Researcher: The target is the DNA mimic protein DMP19 C-terminal domain-containing protein from Bacteroidota, possibly just one domain of it.

Target sequence: MTRDEAQDSWEKIVDLGFSYYNKLNREQRVWFNVEPLTTDGLWDHYINYGADKNADTIEDLEYLNFSSVANQLRKFNKTYFPNGVPEGPDARQEEFDKFDEDQLEEDIEKMDDRFWKVSDDLENALVEHINNTGIGK

Starting minibinder: SLEELEKMSREELEELLEELREELKEVKKELKEAEKEYPDDDPIVIALKEIVEELREMIYYTFYVMMRKGYLGRKKRR

This is the structural model for those sequences.
Amino acid sequence: MTRDEAQDSWEKIVDLGFSYYNKLNREQRVWFNVEPLTTDGLWDHYINYGADKNADTIEDLEYLNFSSVANQLRKFNKTYFPNGVPEGPDARQEEFDKFDEDQLEEDIEKMDDRFWKVSDDLENALVEHINNTGIGK
Amino acid sequence: SLEELEKMSREELEELLEELREELKEVKKELKEAEKEYPDDDPIVIALKEIVEELREMIYYTFYVMMRKGYLGRKKRR
Repeated sequence: MTRDEAQDSWEKIVDLGFSYYNKLNREQRVWFNVEPLTTDGLWDHYINYGADKNADTIEDLEYLNFSSVANQLRKFNKTYFPNGVPEGPDARQEEFDKFDEDQLEEDIEKMDDRFWKVSDDLENALVEHINNTGIGK
Repeated sequence: SLEELEKMSREELEELLEELREELKEVKKELKEAEKEYPDDDPIVIALKEIVEELREMIYYTFYVMMRKGYLGRKKRR
């Protein structure tokens, strides 16, 4: 099935993930955490709500055999969140405010430029995951 | 309300999200200044904190609706 054909299931997974995240099974969690990367990129993960599940997202990328992207997140975390990724976009912005703005912008641009080169491959792996597990029906 | 958000177009939701983020930024600045001059139990500080939390909640639900509908990002899904 195509991603468009799975849209109704996606809406249910988003509803469940926002209300009862821990009730997502492993396969649903992978979809919930990874799809926003494929549409919005890695910077958006940190400035919006995706990074509230940063560790789970790294694990889920490994589950899809996308260590390259998981390692991009680990590298970014080591530089900008050496004491851990705080919950909430506001707390993450406060950490970013401690760094040189020009250096941060350069690192963000490099991170997302590299990511966009492989994002179609990640999206294809995600669609394959959705089909193989049946969670899109 | 969530029901009202679900009726909004992509463009309306994007505009709302931007407006809420700008307002949050302004109110947080006011809160930070108030915290320099007043104790945490001062009515002004309490009121500003309540406004911040209300804005955070509105941003959260606006984002939730946009994510659910596939309105986030440059690669769109319908």

Modeller: All the structures and binding effects here are computed predictions about the interface, rather than measurements.

Researcher: How's binding affected by Tyr71Trp in the binder?

Modeller: It isn't, really, according to the prediction. Position 71 lies in the loop after the binder's third helix, and neither ring makes steady contact with the target. The starting design remains the parent sequence.

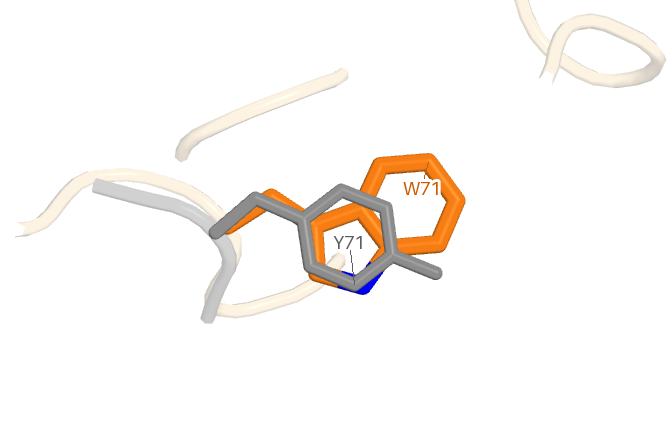
Binder substitution Tyr71Trp, with the old side chain gray and the new one orange; target residues, blue in close-ups, are too distant to appear here. Here and below, any dashes link polar atoms that lie close in one sampled model; only those that persist from model to model count as bonds in the text.

Researcher: Does the Phe63Val variant bind less or more avidly than the parent sequence?

Modeller: Less avidly, as modelled, so it is dropped. Phe63, on the binder's third helix, rests against target Phe18, Asn48 and Tyr49. Valine reaches only Tyr49, and the pose shifts. In this parent, the larger ring may help seat the helix.

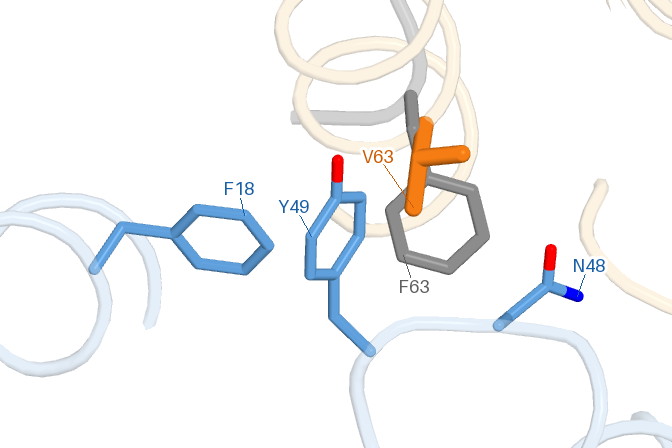
Phe63Val beside target Phe18, Asn48 and Tyr49.

Researcher: Do Ile59Arg, Tyr64Lys and Tyr71Trp together leave binding intact?

Modeller: Yes, and they improve predicted binding. On the third helix, binder Ile59 only grazes target Tyr49, whereas arginine hydrogen-bonds to it and forms a salt bridge with target Asp90. Binder Lys64 keeps the contact with target Phe18 but gives up tyrosine's contacts with Val14 and Asp15. Binder Trp71 still has no steady partner, while Tyr60 gains a backbone hydrogen bond to target Tyr49. This variant alone cannot apportion the credit. All three substitutions enter the parent sequence.

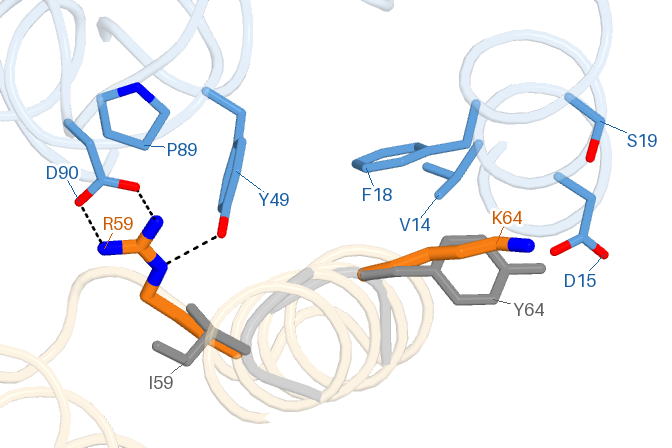
Tyr64Lys and Ile59Arg with target Val14, Asp15, Phe18, Tyr49 and Asp90.

Researcher: Are Lys28Glu, Phe63Ser, Met67Ile and Arg78Val tolerated without loss of affinity?

Modeller: No, predicted affinity falls sharply, and the parent stands. On the binder's second helix, Glu28 replaces a salt bridge to target Asp90 with a like charge. Binder Ser63 retains only target Tyr49. On the third helix, Ile67 loses methionine's packing against target Trp10, Phe32 and Pro36. The pose also shifts, while binder position 78 stays free. Repulsion and poorer hydrophobic packing could both contribute.

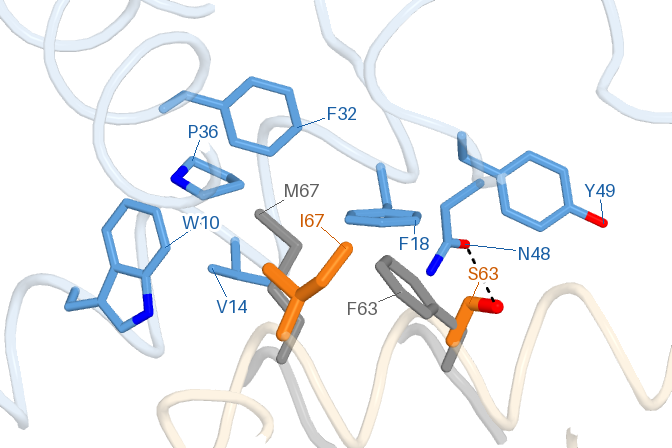
Met67Ile and Phe63Ser with target Trp10, Val14, Phe18, Phe32, Pro36, Asn48 and Tyr49.

Researcher: How's binding affected by Arg56Gln, Arg59Ile, Met67Tyr and Leu72Ala?

Modeller: Negatively, in the prediction, so none is kept. Binder Gln56, on the third helix, offers target Asp90 a hydrogen bond in place of a salt bridge, and Ile59 loses the bonds to target Tyr49 and Asp90. Binder Tyr67 covers less of the hydrophobic patch than methionine, and loop position 72 is marginal either way. Removing positive charge around Asp90 is one plausible cost.

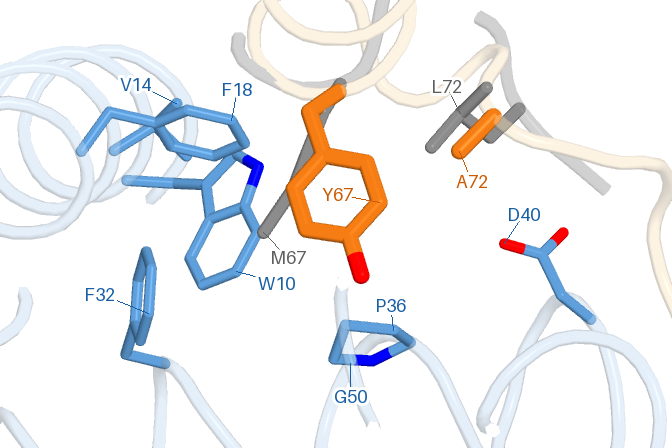
Met67Tyr and Leu72Ala with target Trp10, Val14, Phe18, Phe32, Pro36 and Asp40.

Researcher: Does the variant with only Arg78Val bind less or more avidly?

Modeller: About equally avidly, as computed, and the parent is unchanged. The binder's terminal residue has no lasting target contact in either form. That suggests the large loss in the earlier variant containing Arg78Val comes from its other substitutions.

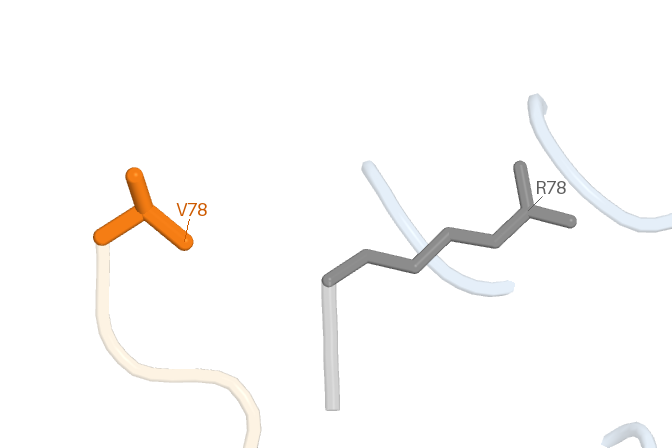
Arg78Val, with the old binder laid onto the new pose and no target residue near enough to draw.

Researcher: Do Arg56Trp, Lys64Tyr, Met67Tyr and Arg68Lys leave binding intact?

Modeller: No, they impair modelled binding and are set aside. Binder Trp56 hydrogen-bonds to target Asp90 but cannot pair with its charge. Binder Lys68, near the end of the third helix, keeps the salt bridge to target Asp15 and loses the one to Glu11. Binder Tyr64 regains target Val14 and Asp15, while Tyr67 loses target Val14 and bonds to the Phe32 backbone. The added hydrogen bonds apparently do not make up for what is lost.

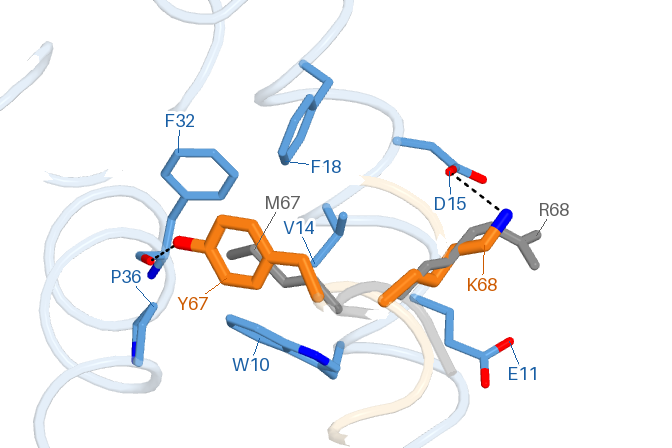
Met67Tyr and Arg68Lys with target Trp10, Glu11, Val14, Asp15, Phe18, Phe32 and Pro36.

Researcher: Is the combination of Lys32Arg, Arg56Trp and Lys64Tyr tolerated?

Modeller: No, predicted affinity is lost, and the parent stays. Binder position 32, on the second helix, engages nothing on the target, and Tyr64 again bonds to target Asp15. Binder Trp56 lies against target Pro89 and Asp90 without a salt bridge, and the unchanged binder Arg59 loses its bonds to target Tyr49 and Asp90. The bulky indole may be disturbing its neighbour.

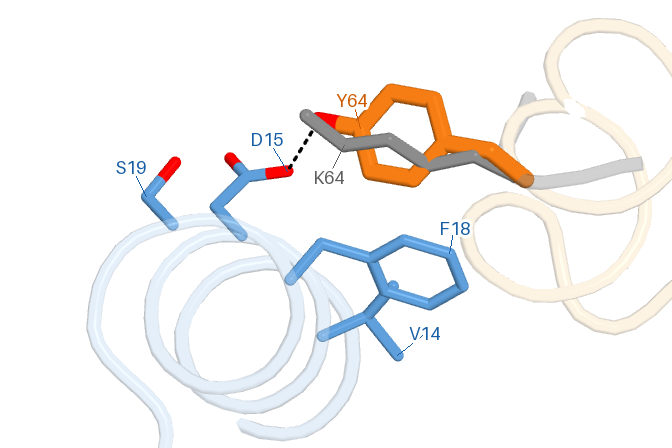
Lys64Tyr beside target Val14, Asp15, Phe18 and Ser19.

Researcher: How's binding affected by Arg56Trp, Phe63Val and Lys64Tyr?

Modeller: Very negatively, by the prediction, and the variant is discarded. The parent uses these positions to contact target Asp90, Phe18, Asn48 and Tyr49. The variant cannot be placed reliably on the target, so there are no trustworthy new contacts to explain the loss.

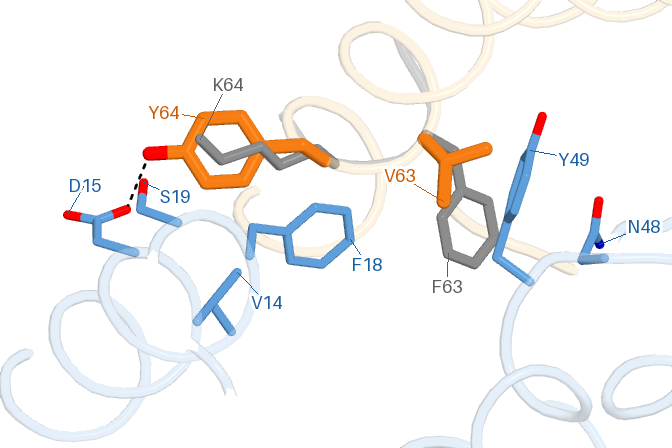
Lys64Tyr and Phe63Val with target Val14, Asp15, Phe18, Asn48 and Tyr49.

Researcher: With Val52Ile, Arg59Ile and Met67Glu, is binding less or more avid?

Modeller: Far less avid, as modelled, so the parent is retained. Binder Glu67 keeps the backbone hydrogen bond to target Trp10, but its packing shrinks to target Phe18 alone. A carboxylate probably suits this greasy patch poorly. Binder Ile59 also forfeits arginine's polar bonds, so the blame may be shared. Position 52, on the same helix, stays clear of the target.

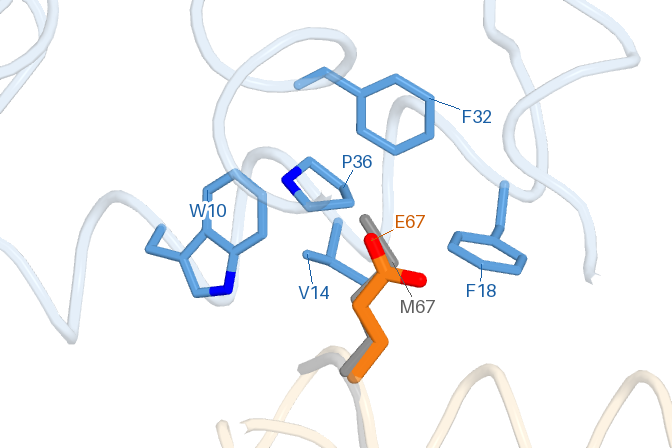
Met67Glu among target Trp10, Val14, Phe18, Phe32 and Pro36.

Researcher: Do Arg59Ile, Lys64Tyr and Lys76Arg leave binding intact?

Modeller: No, they are predicted to impair it, and none carries forward. Binder Ile59 touches target Tyr49 but loses the bonds to it and to Asp90, and binder Tyr60 loses its backbone bond to Tyr49. In the binder's tail, Arg76 fails to keep lysine's salt bridge with target Asp44. Restoring binder Tyr64's contacts with target Val14 and Asp15 seems not to compensate.

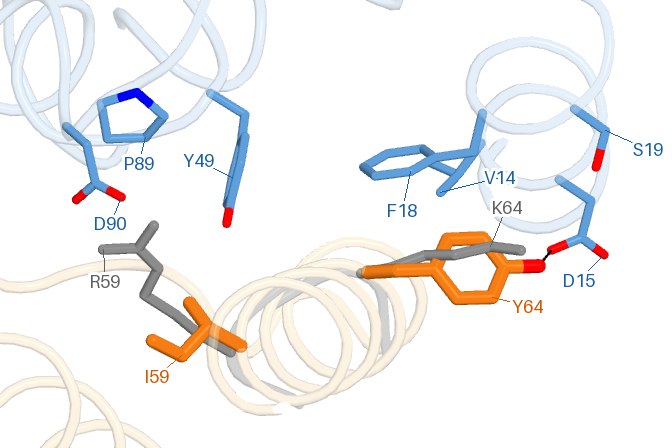
Lys64Tyr and Arg59Ile with target Val14, Asp15, Phe18, Tyr49 and Asp90.

Researcher: Is Arg59Ile alone tolerated without loss of affinity?

Modeller: No, computed affinity drops, so arginine stays. Isoleucine can lean on target Tyr49, but it can neither hydrogen-bond through its side chain nor pair with target Asp90. This isolates binder position 59, and suggests that arginine's reach and charge supply at least part of the earlier gain.

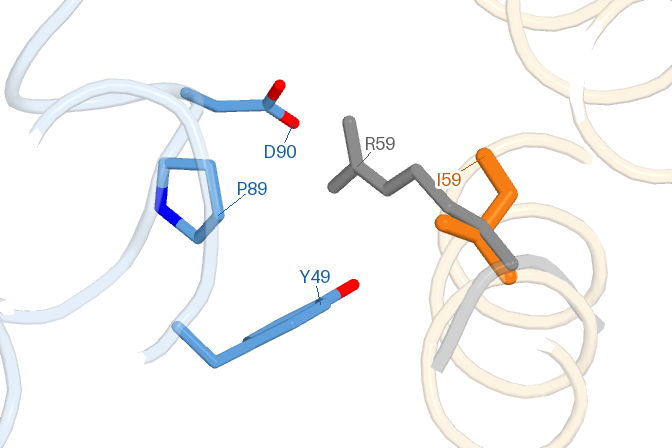
Arg59Ile beside target Tyr49, Pro89 and Asp90.

Researcher: How's binding affected by Arg21Leu, Gly73Arg and Arg78Tyr?

Modeller: Negatively, as predicted here, and the parent stands. On the binder's second helix, Leu21 loses the hydrogen bond to target Asn48. In the loop, Arg73 gains a salt bridge with target Glu123 but also approaches the positive target Arg3. Binder Arg59 moves its hydrogen bond from target Tyr49 to the Ile47 backbone, and binder Tyr78 stays free. These costs may outweigh the new charge pair.

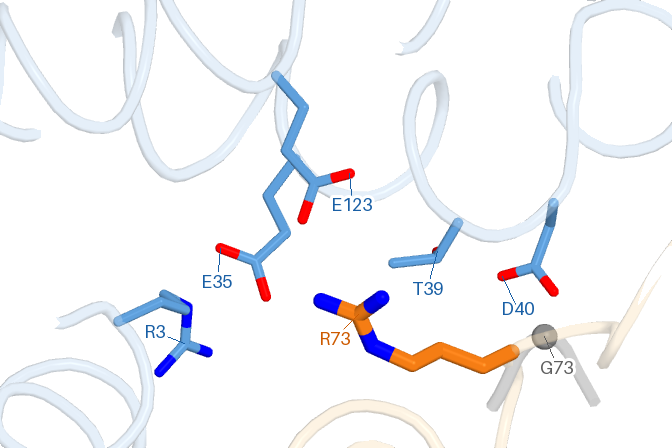
Gly73Arg with target Arg3, Glu35, Thr39, Asp40 and Glu123.

Researcher: Does a variant with Arg21Pro, Leu24Val, Lys28Thr and Phe63Gln bind less or more avidly?

Modeller: Less avidly, in the model, and it is not kept. Binder Pro21 loses target Asn48 and may strain its own helix. Binder Thr28 loses the salt bridge to target Asp90, which position 24 only brushes before and after. Binder Gln63 holds target Asn48 and Tyr49 but not Phe18. Binder Arg59 and Tyr60 also lose their hydrogen bonds to Tyr49, despite some new contacts elsewhere, so no single cause stands out.

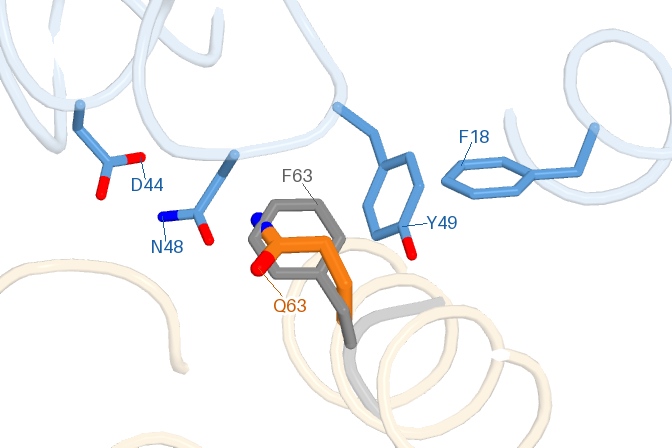
Phe63Gln beside target Phe18, Asp44, Asn48 and Tyr49.

Researcher: Does Arg56Lys leave binding intact?

Modeller: Yes, and it improves predicted binding, so Lys56 joins the parent sequence. Lysine still lies against target Asp90 and keeps a positive charge there, but arginine's salt bridge is absent in this structure. The contacts do not explain the gain.

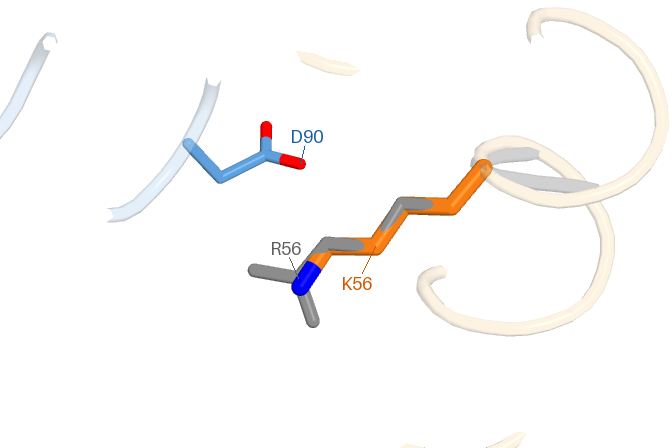
Arg56Lys beside target Asp90.

Researcher: Are Arg21Glu, Tyr60Ala, Lys76Leu and Arg77Glu tolerated?

Modeller: No, modelled affinity is lost, and they are dropped. Binder Glu21 loses target Asn48. Binder Ala60 still touches target Phe18 and Tyr49, but lacks the hydroxyl to bond to the Phe18 backbone. Binder Leu76 gives up target Trp116 and Asp120, lysine's partners in this parent, while binder position 77 has no steady partner either way. The missing polar bonds are a likely cost.

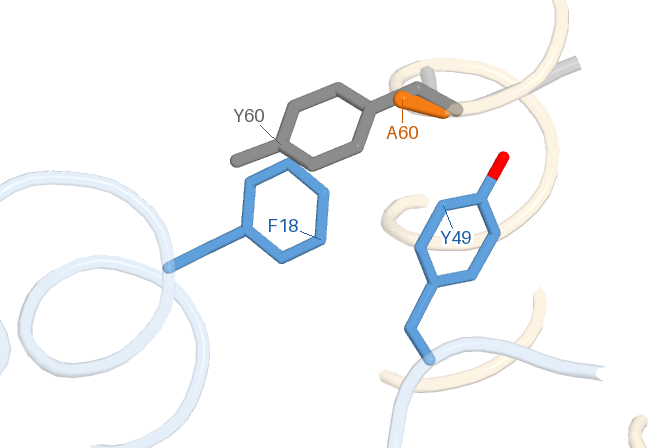
Tyr60Ala beside target Phe18 and Tyr49.

Researcher: How's binding affected by the binder substitutions Glu15Asp, Arg68Lys, Leu72Lys and Arg78Ala?

Modeller: Positively, in the prediction, and all four enter the parent sequence. Binder Lys72 settles against target Gln7, where leucine only skims Thr39 and Asp40. Binder Lys68 keeps its salt bridge to target Asp15 but not Glu11, and binder positions 15 and 78 remain unengaged. The pose shifts, bringing binder Arg10 into a salt bridge with target Asp40, though binder Glu14 also nears that acid. Binder Lys56 loses its packing against target Asp90, and Tyr60 its bond to target Phe18. The gain may reflect the overall reseating, and no single substitution can claim it.

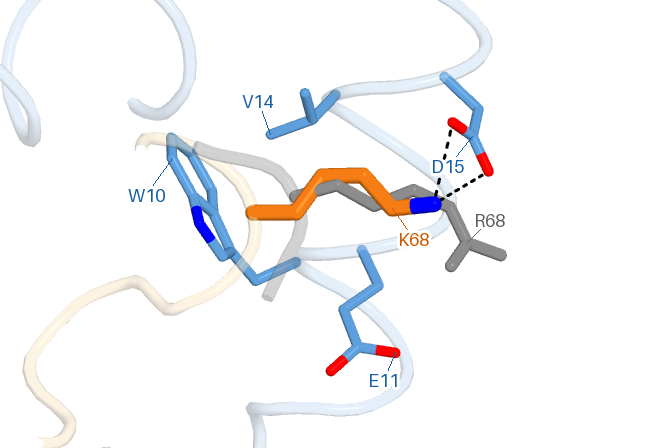
Arg68Lys with target Trp10, Glu11, Val14 and Asp15.

Researcher: With Arg21Tyr, Arg59Val and Trp71His, does the variant bind less or more avidly?

Modeller: Far less avidly, as computed, so the parent stays. In this parent, binder Trp71 nestles among target Arg3, Glu35, Thr39, Glu123 and Val127 and hydrogen-bonds to Thr38. The smaller histidine keeps only Arg3. Binder Val59 loses the bonds to target Tyr49 and Asp90, whereas Tyr21 still bonds to target Asn48. Positions 59 and 71 are therefore the likelier sources of the loss.

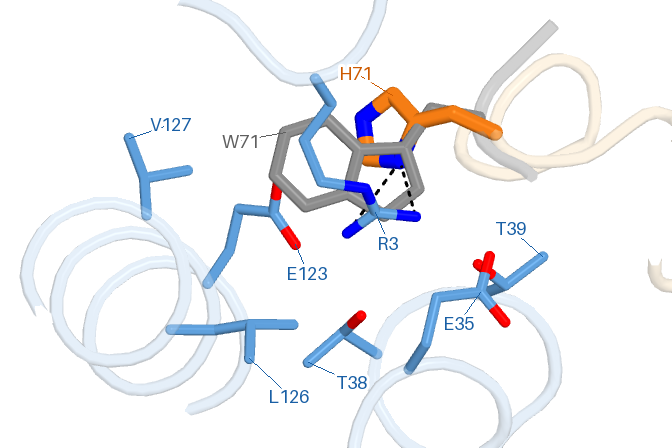
Trp71His among target Arg3, Glu35, Thr38, Thr39, Glu123, Leu126 and Val127.

Researcher: Does Phe63Val leave binding intact in this parent sequence?

Modeller: Yes, predicted binding is essentially untouched, and the parent keeps Phe63. Valine loses target Phe18 but holds Asn48 and Tyr49. Binder Arg10 loses its salt bridge, while Arg74 gains a bond to the backbone of target Thr38. The same substitution hurts the starting design, so contacts acquired since then may make the ring less necessary.

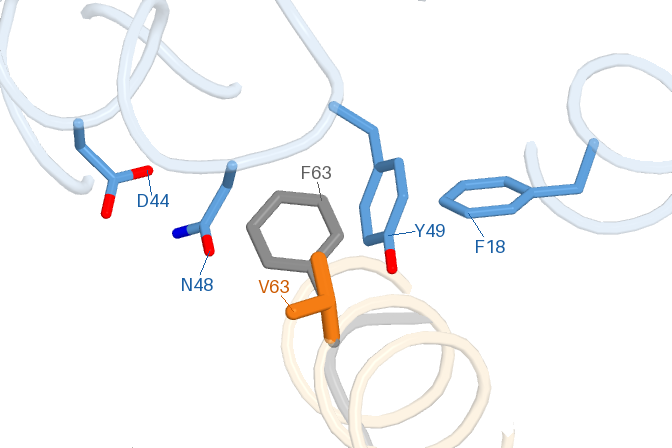
Phe63Val with target Phe18, Asp44, Asn48 and Tyr49.

Researcher: Which design is best overall?

Modeller: The one carrying Glu15Asp, Arg56Lys, Ile59Arg, Tyr64Lys, Arg68Lys, Tyr71Trp, Leu72Lys and Arg78Ala. It is predicted to bind far better than the start, with a confidently modelled interface.

Final sequence: SLEELEKMSREELEDLLEELREELKEVKKELKEAEKEYPDDDPIVIALKEIVEELKEMRYYTFKVMMKKGWKGRKKRA

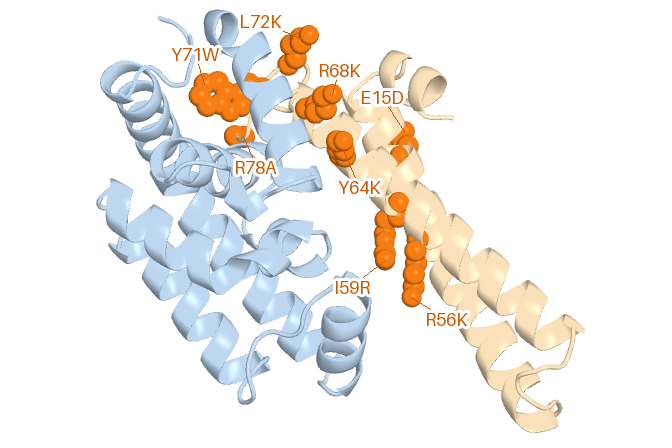
The whole final complex, with the target pale blue, the binder pale orange and side chains that differ from the start as orange spheres.

Researcher: What does this target want from a binder?

Modeller: The predictions favor positive side chains around target Asp90, which pairs with binder Lys28, Lys56 and Arg59 in the final structure. Single substitutions support arginine over isoleucine at 59, where it also bonds to target Tyr49, and lysine over arginine at 56. Binder Lys64 and Lys68 likewise meet target Asp15, and binder Arg21 donates a hydrogen bond to target Asn48.

Between those acidic sites, they favor hydrophobic coverage: binder Tyr60 and Phe63 against target Phe18 and Tyr49, and a flexible Met67 across target Trp10, Val14, Phe18, Phe32 and Pro36. In the final pose, a large aromatic at binder position 71 extends the interface. Support for positions 60, 67 and 71 comes from combined substitutions, so it is less certain, and the need for a ring at 63 depends on the parent.

The predictions disfavor variants that put an acid at binder position 28 or 67, remove the positive charge at 56 or 59, or shrink Trp71 once it is seated against the target.